# Substitutions in a minibinder against a putative PIN family toxin

The target is a putative toxin-antitoxin system toxin component, PIN family, from the Terrabacteria group.

Target sequence: MRVVPDTNVLVSAIVFRGPPGQLVELAAEGYLVLVLSPPPIDELREVLRRKFGFSDAAAYHAETLLRRISVVVEPQREVAIIREDPEDNRVLEAALAGDADIIVSGDRHLLGLGKFGAVPVMSPRELLDKIVPDT

Starting minibinder: DPQLEFVLRMMRVFKRRFPYFKKNSELGERFYRLFEEIKASGEVSDEQFKEASDLMEQLWQEYLKSQ

Computed backbone of the complex, before any changes:
């Protein structure tokens, strides 16, 4: 299962406990595949340093670990569906490039789409509830 | 401290995911010592974070080779 997170999901996964963190743990355990692209990755390091007090080294190593356990894609097509927050279109571009099965976001604009083509958009909690290995 | 919490959380996942820590592994010994060291101190230095990241990367590379 190939999952595209937005930047805030990645930040929350690193900084906080909760569903985003559990999804990254499941990816590291091999239960899902994270699909990343450069724009959210580039933003992640700056947010960790500037808003959460990570040292330059810690932010670099956190990003590097996420890259290593993920599939990194280079989008080839622009998407301009979401005008309220253009950065949300970068998530949709990654989903196309990576043949995503699911987009995971807490952002109301992305969630408001419901789906992008055949790709559902859901919250970290919704996704975690679907993939919890208690079946 | 978010960076401490993150490094410990990921190290726990890697311990669970990659059971080759069982015996006679230089990687396993270094990883185990570092994990206990960070836990006991309640702090993570930049050098320790780098070493943890390097060890986890090596574990991930070994996993990929075994696929």
């Amino acid at each position: 299962m190939r999952v595209v997170p937005d930047t805030n999901v990645l930040v929350s996964a690193i900084v906080f406990r909760g569903p985003p963190g559990q999804l990254v743990e499941l990816a590291a355990e091999g239960y899902l595949v994270l699909v990343l692209s450069p724009p959210p990755i580039d933003e992640l390091r700056e947010v960790l340093r500037r808003k959460f007090g990570f040292s330059d080294a810690a932010a670099y190593h956190a990003e590097t670990l996420l890259r290593r356990i993920s599939v990194v894609v280079e989008p080839q097509r622009e998407v301009a569906i979401i005008r309220e927050d253009p950065e949300d279109n970068r998530v949709l571009e990654a989903a196309l490039a990576g043949d995503a099965d699911i987009i995971v976001s807490g952002d109301r604009h992305l969630l408001g789409l419901g789906k992008f083509g055949a790709v559902p958009v859901m919250s970290p909690r919704e996704l975690l509830d679907k993939i919890v290995p208690d079946t | 401290d978010p960076q401490l919490e993150f490094v410990l959380r990921m190290m726990r996942v890697f311990k669970r995911r990659f059971p080759y820590f069982k015996k006679n592994s230089e990687l396993g010994e270094r990883f185990y010592r570092l994990f206990e060291e960070i836990k006991a101190s309640g702090e993570v230095s930049d050098e320790q974070f780098k070493e943890a990241s390097d060890l986890m990367e090596q574990l991930w590379q070994e996993y990929l080779k075994s696929q």

Every structure and outcome here is a computed prediction, and real binding may differ.

## P2L and Y63W

Our first candidate makes two substitutions. The binder's Pro2 rests against target Val15 and Phe54, while its Tyr63 has no lasting contact. Together they bring a predicted gain, and this becomes the incumbent, the design to beat. Leu2 also reaches target Phe52, whereas Trp63 stays unengaged. Fuller coverage of that hydrophobic patch may explain the gain, though this candidate cannot separate the substitutions.

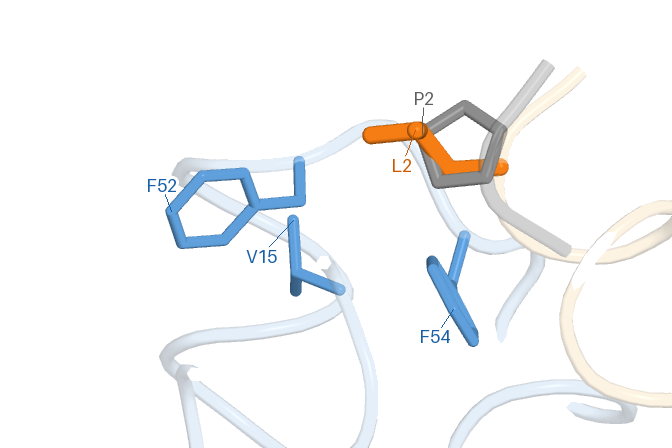
P2L beside target Val15, Phe52 and Phe54, with the old side chain gray, the new one orange and target residues blue. In every panel, a dashed line is a polar contact in that particular model; the discussion ignores those that don't recur across predictions.

## Q3E

Now take the binder's Gln3, which touches target Phe54 and Ala58 and hydrogen-bonds to the Ser55 backbone. Glutamate is predicted to bind worse. No reliable binding arrangement emerges, so we can only suspect that negative charge suits this spot poorly.

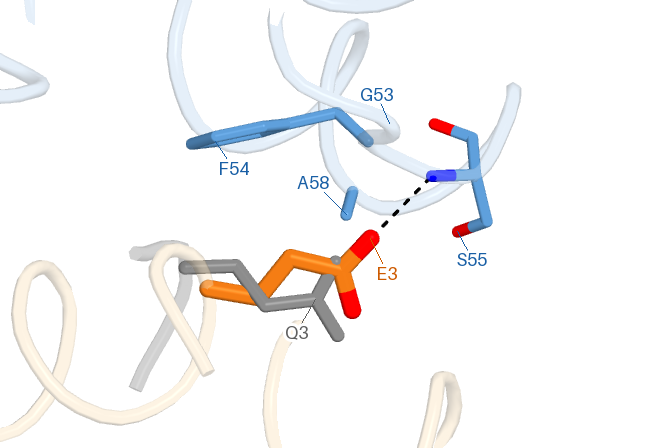
Q3E with target Gly53, Phe54, Ser55 and Ala58.

## L2A

What if the binder's Leu2, lying against target Val15, Phe52 and Phe54, shrinks to alanine? The candidate underperforms in silico. Ala2 loses Phe52, supporting the idea that leucine's reach matters.

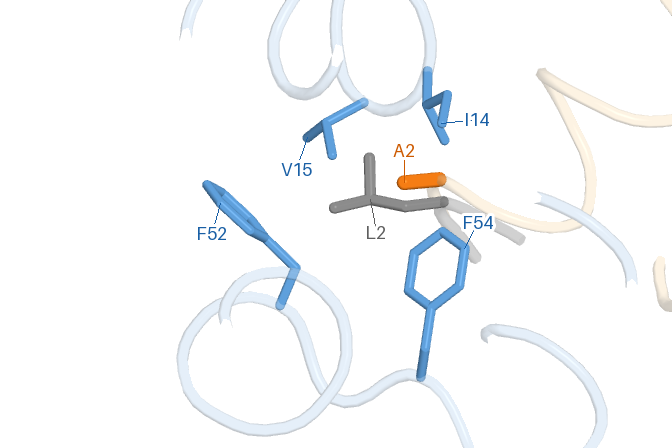
L2A with target Ile14, Val15, Phe52 and Phe54.

## M10L

In the binder's first helix, Met10 meets target Val24 and Leu65. With leucine there, predicted binding is much weaker. The binder cannot be placed reliably; perhaps a branched side chain fails to fit where flexible methionine does.

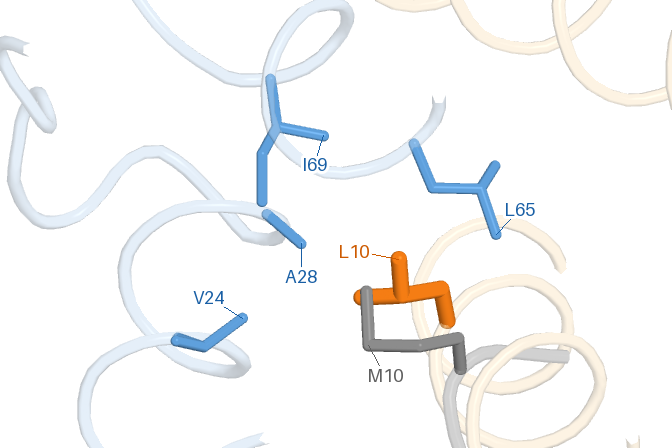
M10L with target Val24, Ala28, Leu65 and Ile69.

## S53V

Over in the binder's third helix, Ser53 only grazes target His61 and Leu65. Valine is predicted to be advantageous, and we keep it. It nestles against both residues and target Thr64, probably filling space that small, polar serine leaves open.

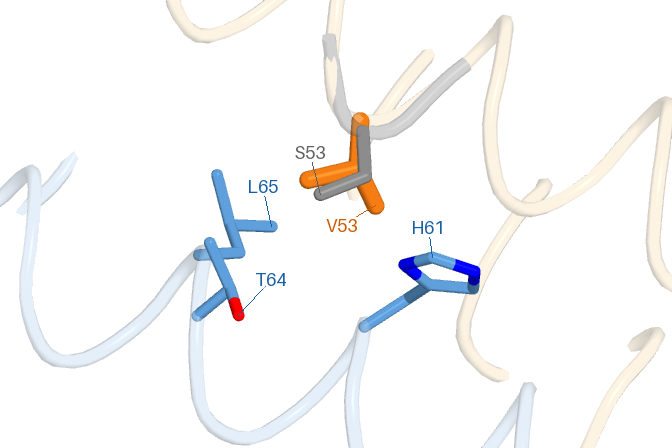
S53V with target His61, Thr64 and Leu65.

## E5D

The binder's Glu5, with no persistent partner, becomes aspartate. This candidate outperforms the incumbent in silico and replaces it. Asp5 forms a salt bridge with target Arg17, so the shorter side chain seems to position the same charge better.

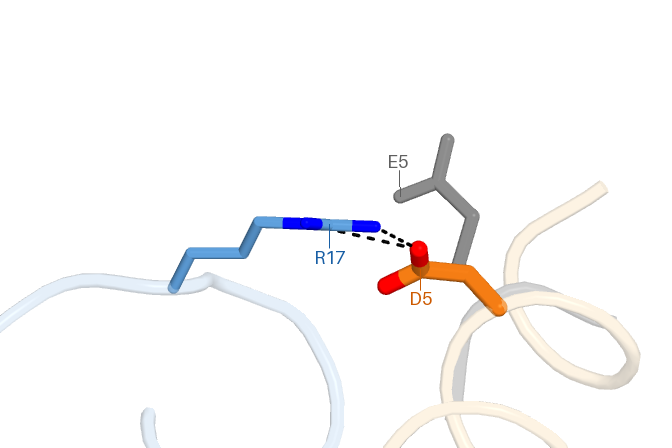
E5D with target Arg17.

## Q3M and F14W

Here the binder's Gln3, at target Phe54, Ser55 and Ala58, becomes methionine, and its Phe14, against target Ala28, becomes tryptophan. We see a large predicted loss. Met3 keeps the nonpolar contacts but cannot supply the hydrogen bond to Ser55. Trp14 meets target Ile69, while binder Trp60 loses Ala28 and Ile69, suggesting crowding. Either substitution could be responsible.

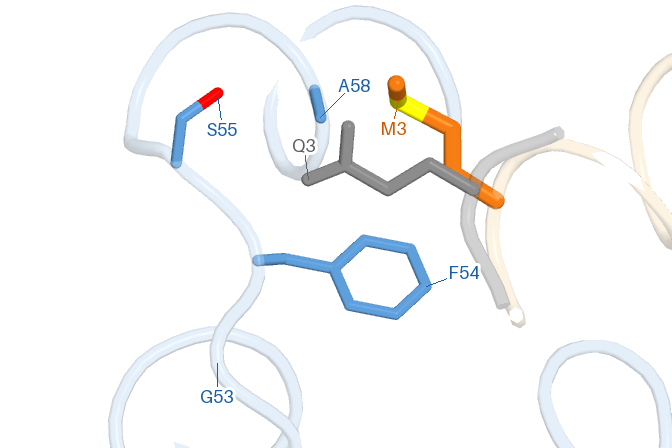
Q3M with target Gly53, Phe54, Ser55 and Ala58.

## M56K

Next we put lysine in place of the binder's Met56, which leans on target Leu65. This is predicted to be very damaging. There is no dependable complex to inspect, but burying a charge against leucine would plausibly be costly.

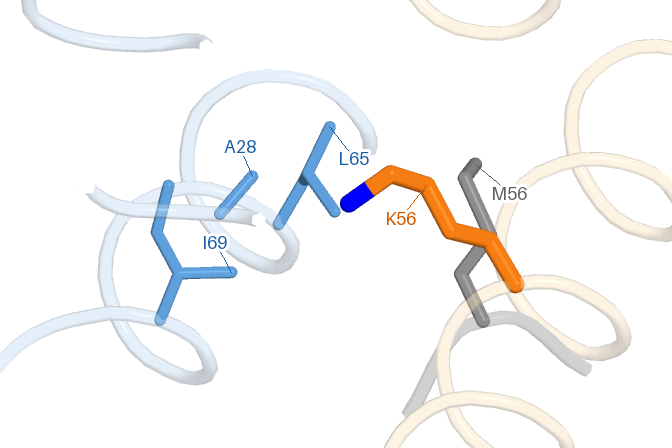
M56K with target Ala28, Leu65 and Ile69.

## V53Y

The binder's Val53 sits against target His61, Thr64 and Leu65. Tyrosine here is predicted to bind far worse. It trades Thr64 for target Ala62, while binder Phe6 loses target Leu65 and binder Phe49 loses His61. The ring is probably too large, disturbing its neighbors.

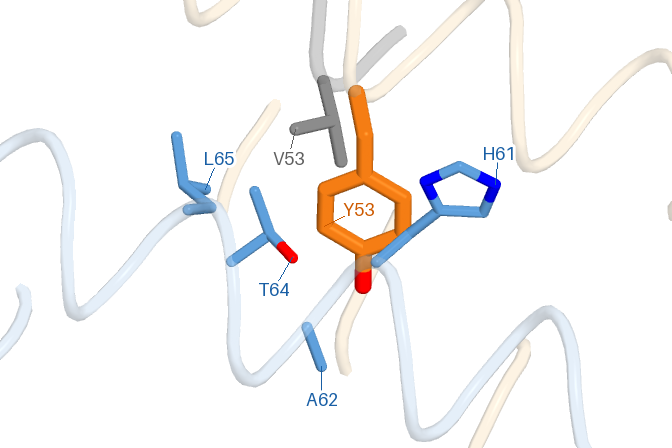
V53Y with target His61, Ala62, Thr64 and Leu65.

## W60K

The binder's Trp60 covers target Ala28 and Ile69. Substituting lysine gives a predicted gain, and we have a new incumbent. Lys60 hydrogen-bonds to the backbone of target Arg68, and binder Val53 gains a backbone hydrogen bond to that arginine. Binder Phe14 now reaches target Leu65 and Ile69, so removing bulk may let the helices settle, even though binder Gln3 loses target Ser55 and Ala58.

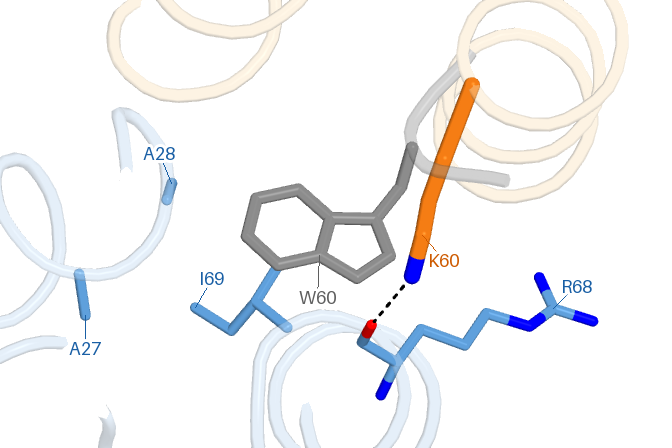
W60K with target Ala27, Ala28, Arg68 and Ile69.

## Q3E

In this incumbent the binder's Gln3 touches only target Phe54, and we try glutamate again. Predicted binding is far weaker. Glu3 moves to target Ala58 and His61, hydrogen-bonding to the histidine. Meanwhile binder Phe14 loses target Leu65 and Ile69, and binder Asp46 loses its hydrogen bond to target Ser55. The new bond appears to come at the expense of the wider fit.

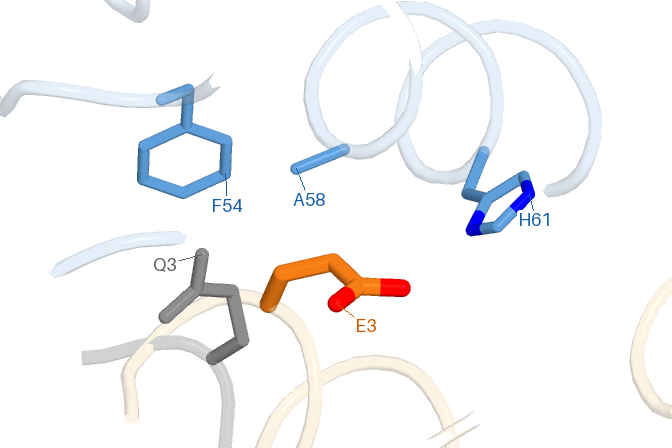
Q3E with target Phe54, Ala58 and His61.

## S41A

Ser41, in the binder's second helix, makes no regular contact with the target. Alanine is predicted to be tolerated, with no real change, so the incumbent stays. Ala41 is likewise away from the interface, which probably explains the indifference.

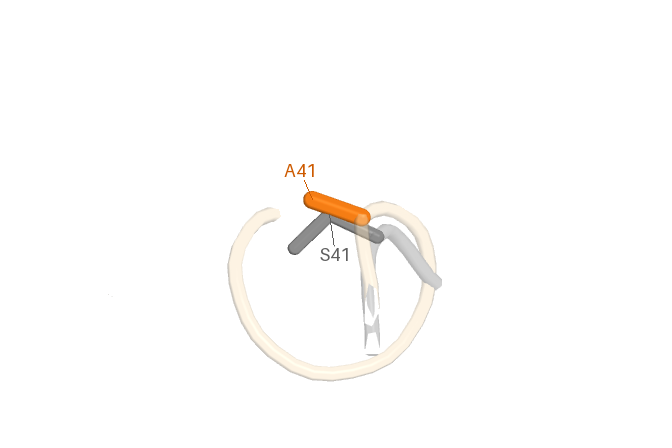
S41A, with no target residue near enough to draw.

## V13A

The binder's Val13 lies along target Glu25, Ala28 and Glu29. Trimming it to alanine produces a predicted loss. The Ala28 contact goes, and binder Phe6 and Phe14 both leave target Leu65, so valine may help support the surrounding packing.

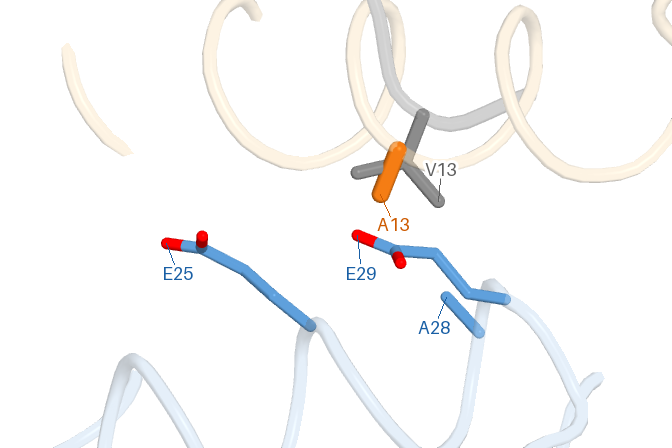
V13A with target Glu25, Ala28 and Glu29.

## R16K

The binder's Arg16 forms a salt bridge with target Glu29. With lysine, predicted binding is essentially unchanged, and we retain arginine. Lys16 holds no steady contact, suggesting that this bridge contributes little.

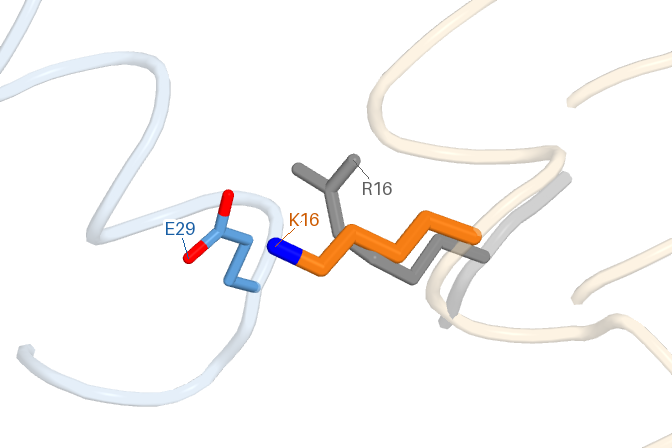
R16K with target Glu29.

## Q61D

Now aspartate replaces the binder's Gln61, which has no consistent target partner. The candidate underperforms in silico. Asp61 has no partner either, so its contacts offer no explanation. Binder Val53 does lose its hydrogen bond to target Arg68, and aspartate, a poor helix former, might unsettle the third helix.

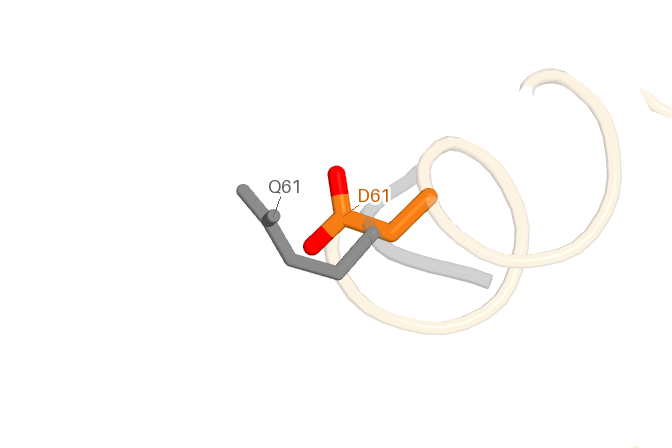
Q61D, with no target residue near enough to draw.

## Q3G

Suppose the binder's Gln3, against target Phe54, becomes glycine. This is predicted to bind worse. Gly3 merely brushes target Phe54 and Ala58, binder Arg9 loses its salt bridge to target Glu25, and binder Phe14 leaves target Leu65 and Ile69. Glutamine may help seat the first helix.

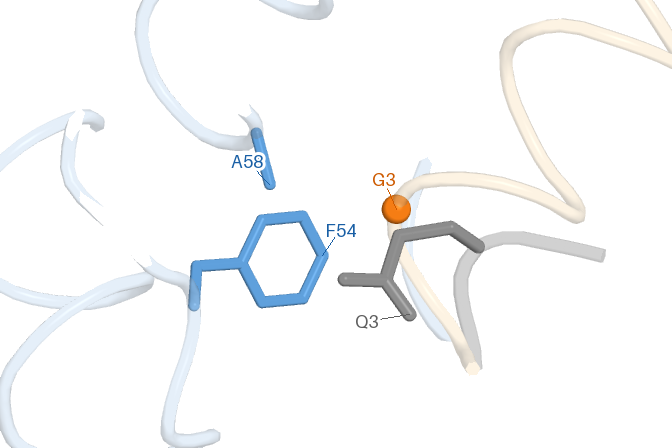
Q3G with target Phe54 and Ala58.

## R9N

The binder's Arg9 hydrogen-bonds to the backbone of target Ala13 and forms a salt bridge with target Glu25. Asparagine is predicted to be damaging. It hydrogen-bonds to Glu25 and touches target Arg17, but the Ala13 bond disappears, as do the salt bridges to Glu25 and from binder Asp5 to Arg17. Arginine's length and charge both seem useful.

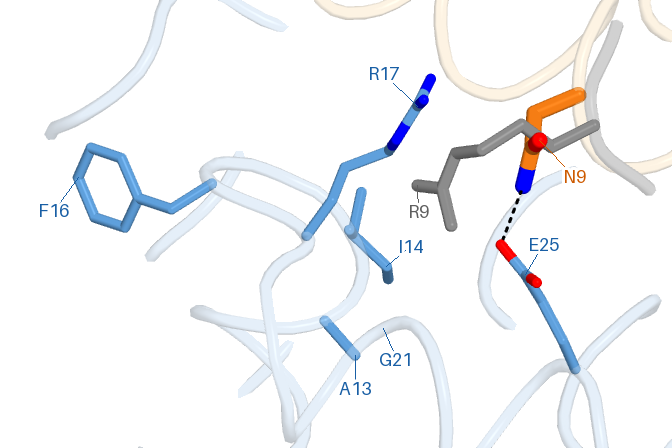
R9N with target Ala13, Ile14, Phe16, Arg17, Gly21 and Glu25.

## V13S and E57L

The binder's Val13, along target Glu25, Ala28 and Glu29, becomes serine, and its Glu57, against target Arg68, becomes leucine. The pair is predicted to bind about as well as the incumbent and is not adopted. Ser13 swaps its packing for a hydrogen bond to Glu29, while Leu57 keeps Arg68 and adds target Leu65. Gains and losses may cancel, but neither substitution is tested alone.

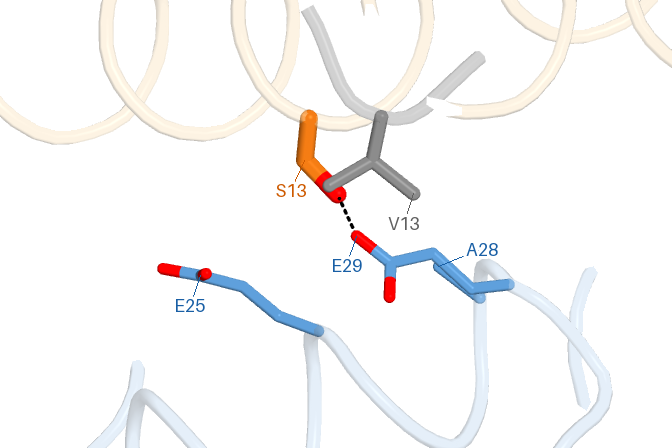
V13S with target Glu25, Ala28 and Glu29.

## Q3E and S41A

We combine glutamate at the binder's Gln3, beside target Phe54, with alanine at its unengaged Ser41. The result is a large predicted loss. Glu3 keeps Phe54, adds target Ala58 and again hydrogen-bonds to target His61, while binder Phe14 and Asp46 lose the same partners as before. Ala41 touches no target residue and is neutral alone, so glutamate is the likely cause.

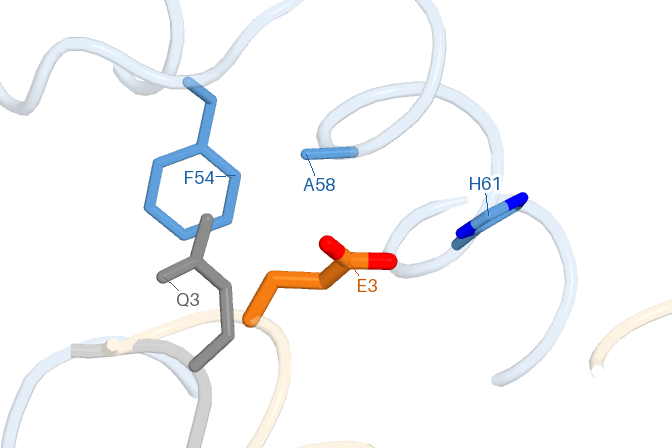
Q3E with target Phe54, Ala58 and His61.

## P2L, E5D, S53V, W60K and Y63W together

The best design overall is the W60K candidate, which carries these substitutions. It is predicted to bind far better than the starting minibinder, with a confidently modelled interface.

Final sequence: DLQLDFVLRMMRVFKRRFPYFKKNSELGERFYRLFEEIKASGEVSDEQFKEAVDLMEQLKQEWLKSQ

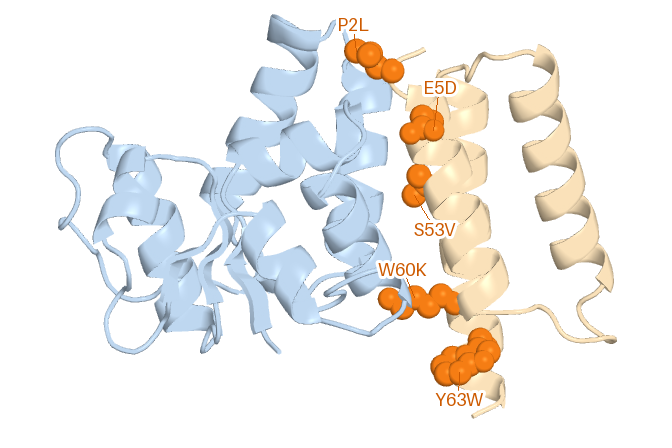
The whole final complex, with the target pale blue, the binder pale orange and side chains that differ from the start as orange spheres.

So what does this target want? The predictions favor a hydrophobic center around its Leu65, covered by binder Phe6, Met10, Phe14, Val53 and Met56, with binder Phe49 nearby on target Ala58, His61 and Ala62. Shape counts: methionine is preferred to leucine at binder position 10, and valine to serine or tyrosine at 53. Leucine at 2 reaches the target's Phe52 and Phe54, and valine suits 13 better than alanine.

Around that center, the predictions favor well-placed polar groups on the binder: neutral glutamine at 3, aspartate at 5 for target Arg17, arginine at 9 for target Ala13 and Glu25, and lysine at 60 for the target's Arg68 backbone. Binder positions 16 and 41 accept the conservative substitutions tried. The choices to avoid, on these predictions, are glutamate or glycine at 3, lysine at 56, aspartate at 61, and bulky rings at 53 or 60.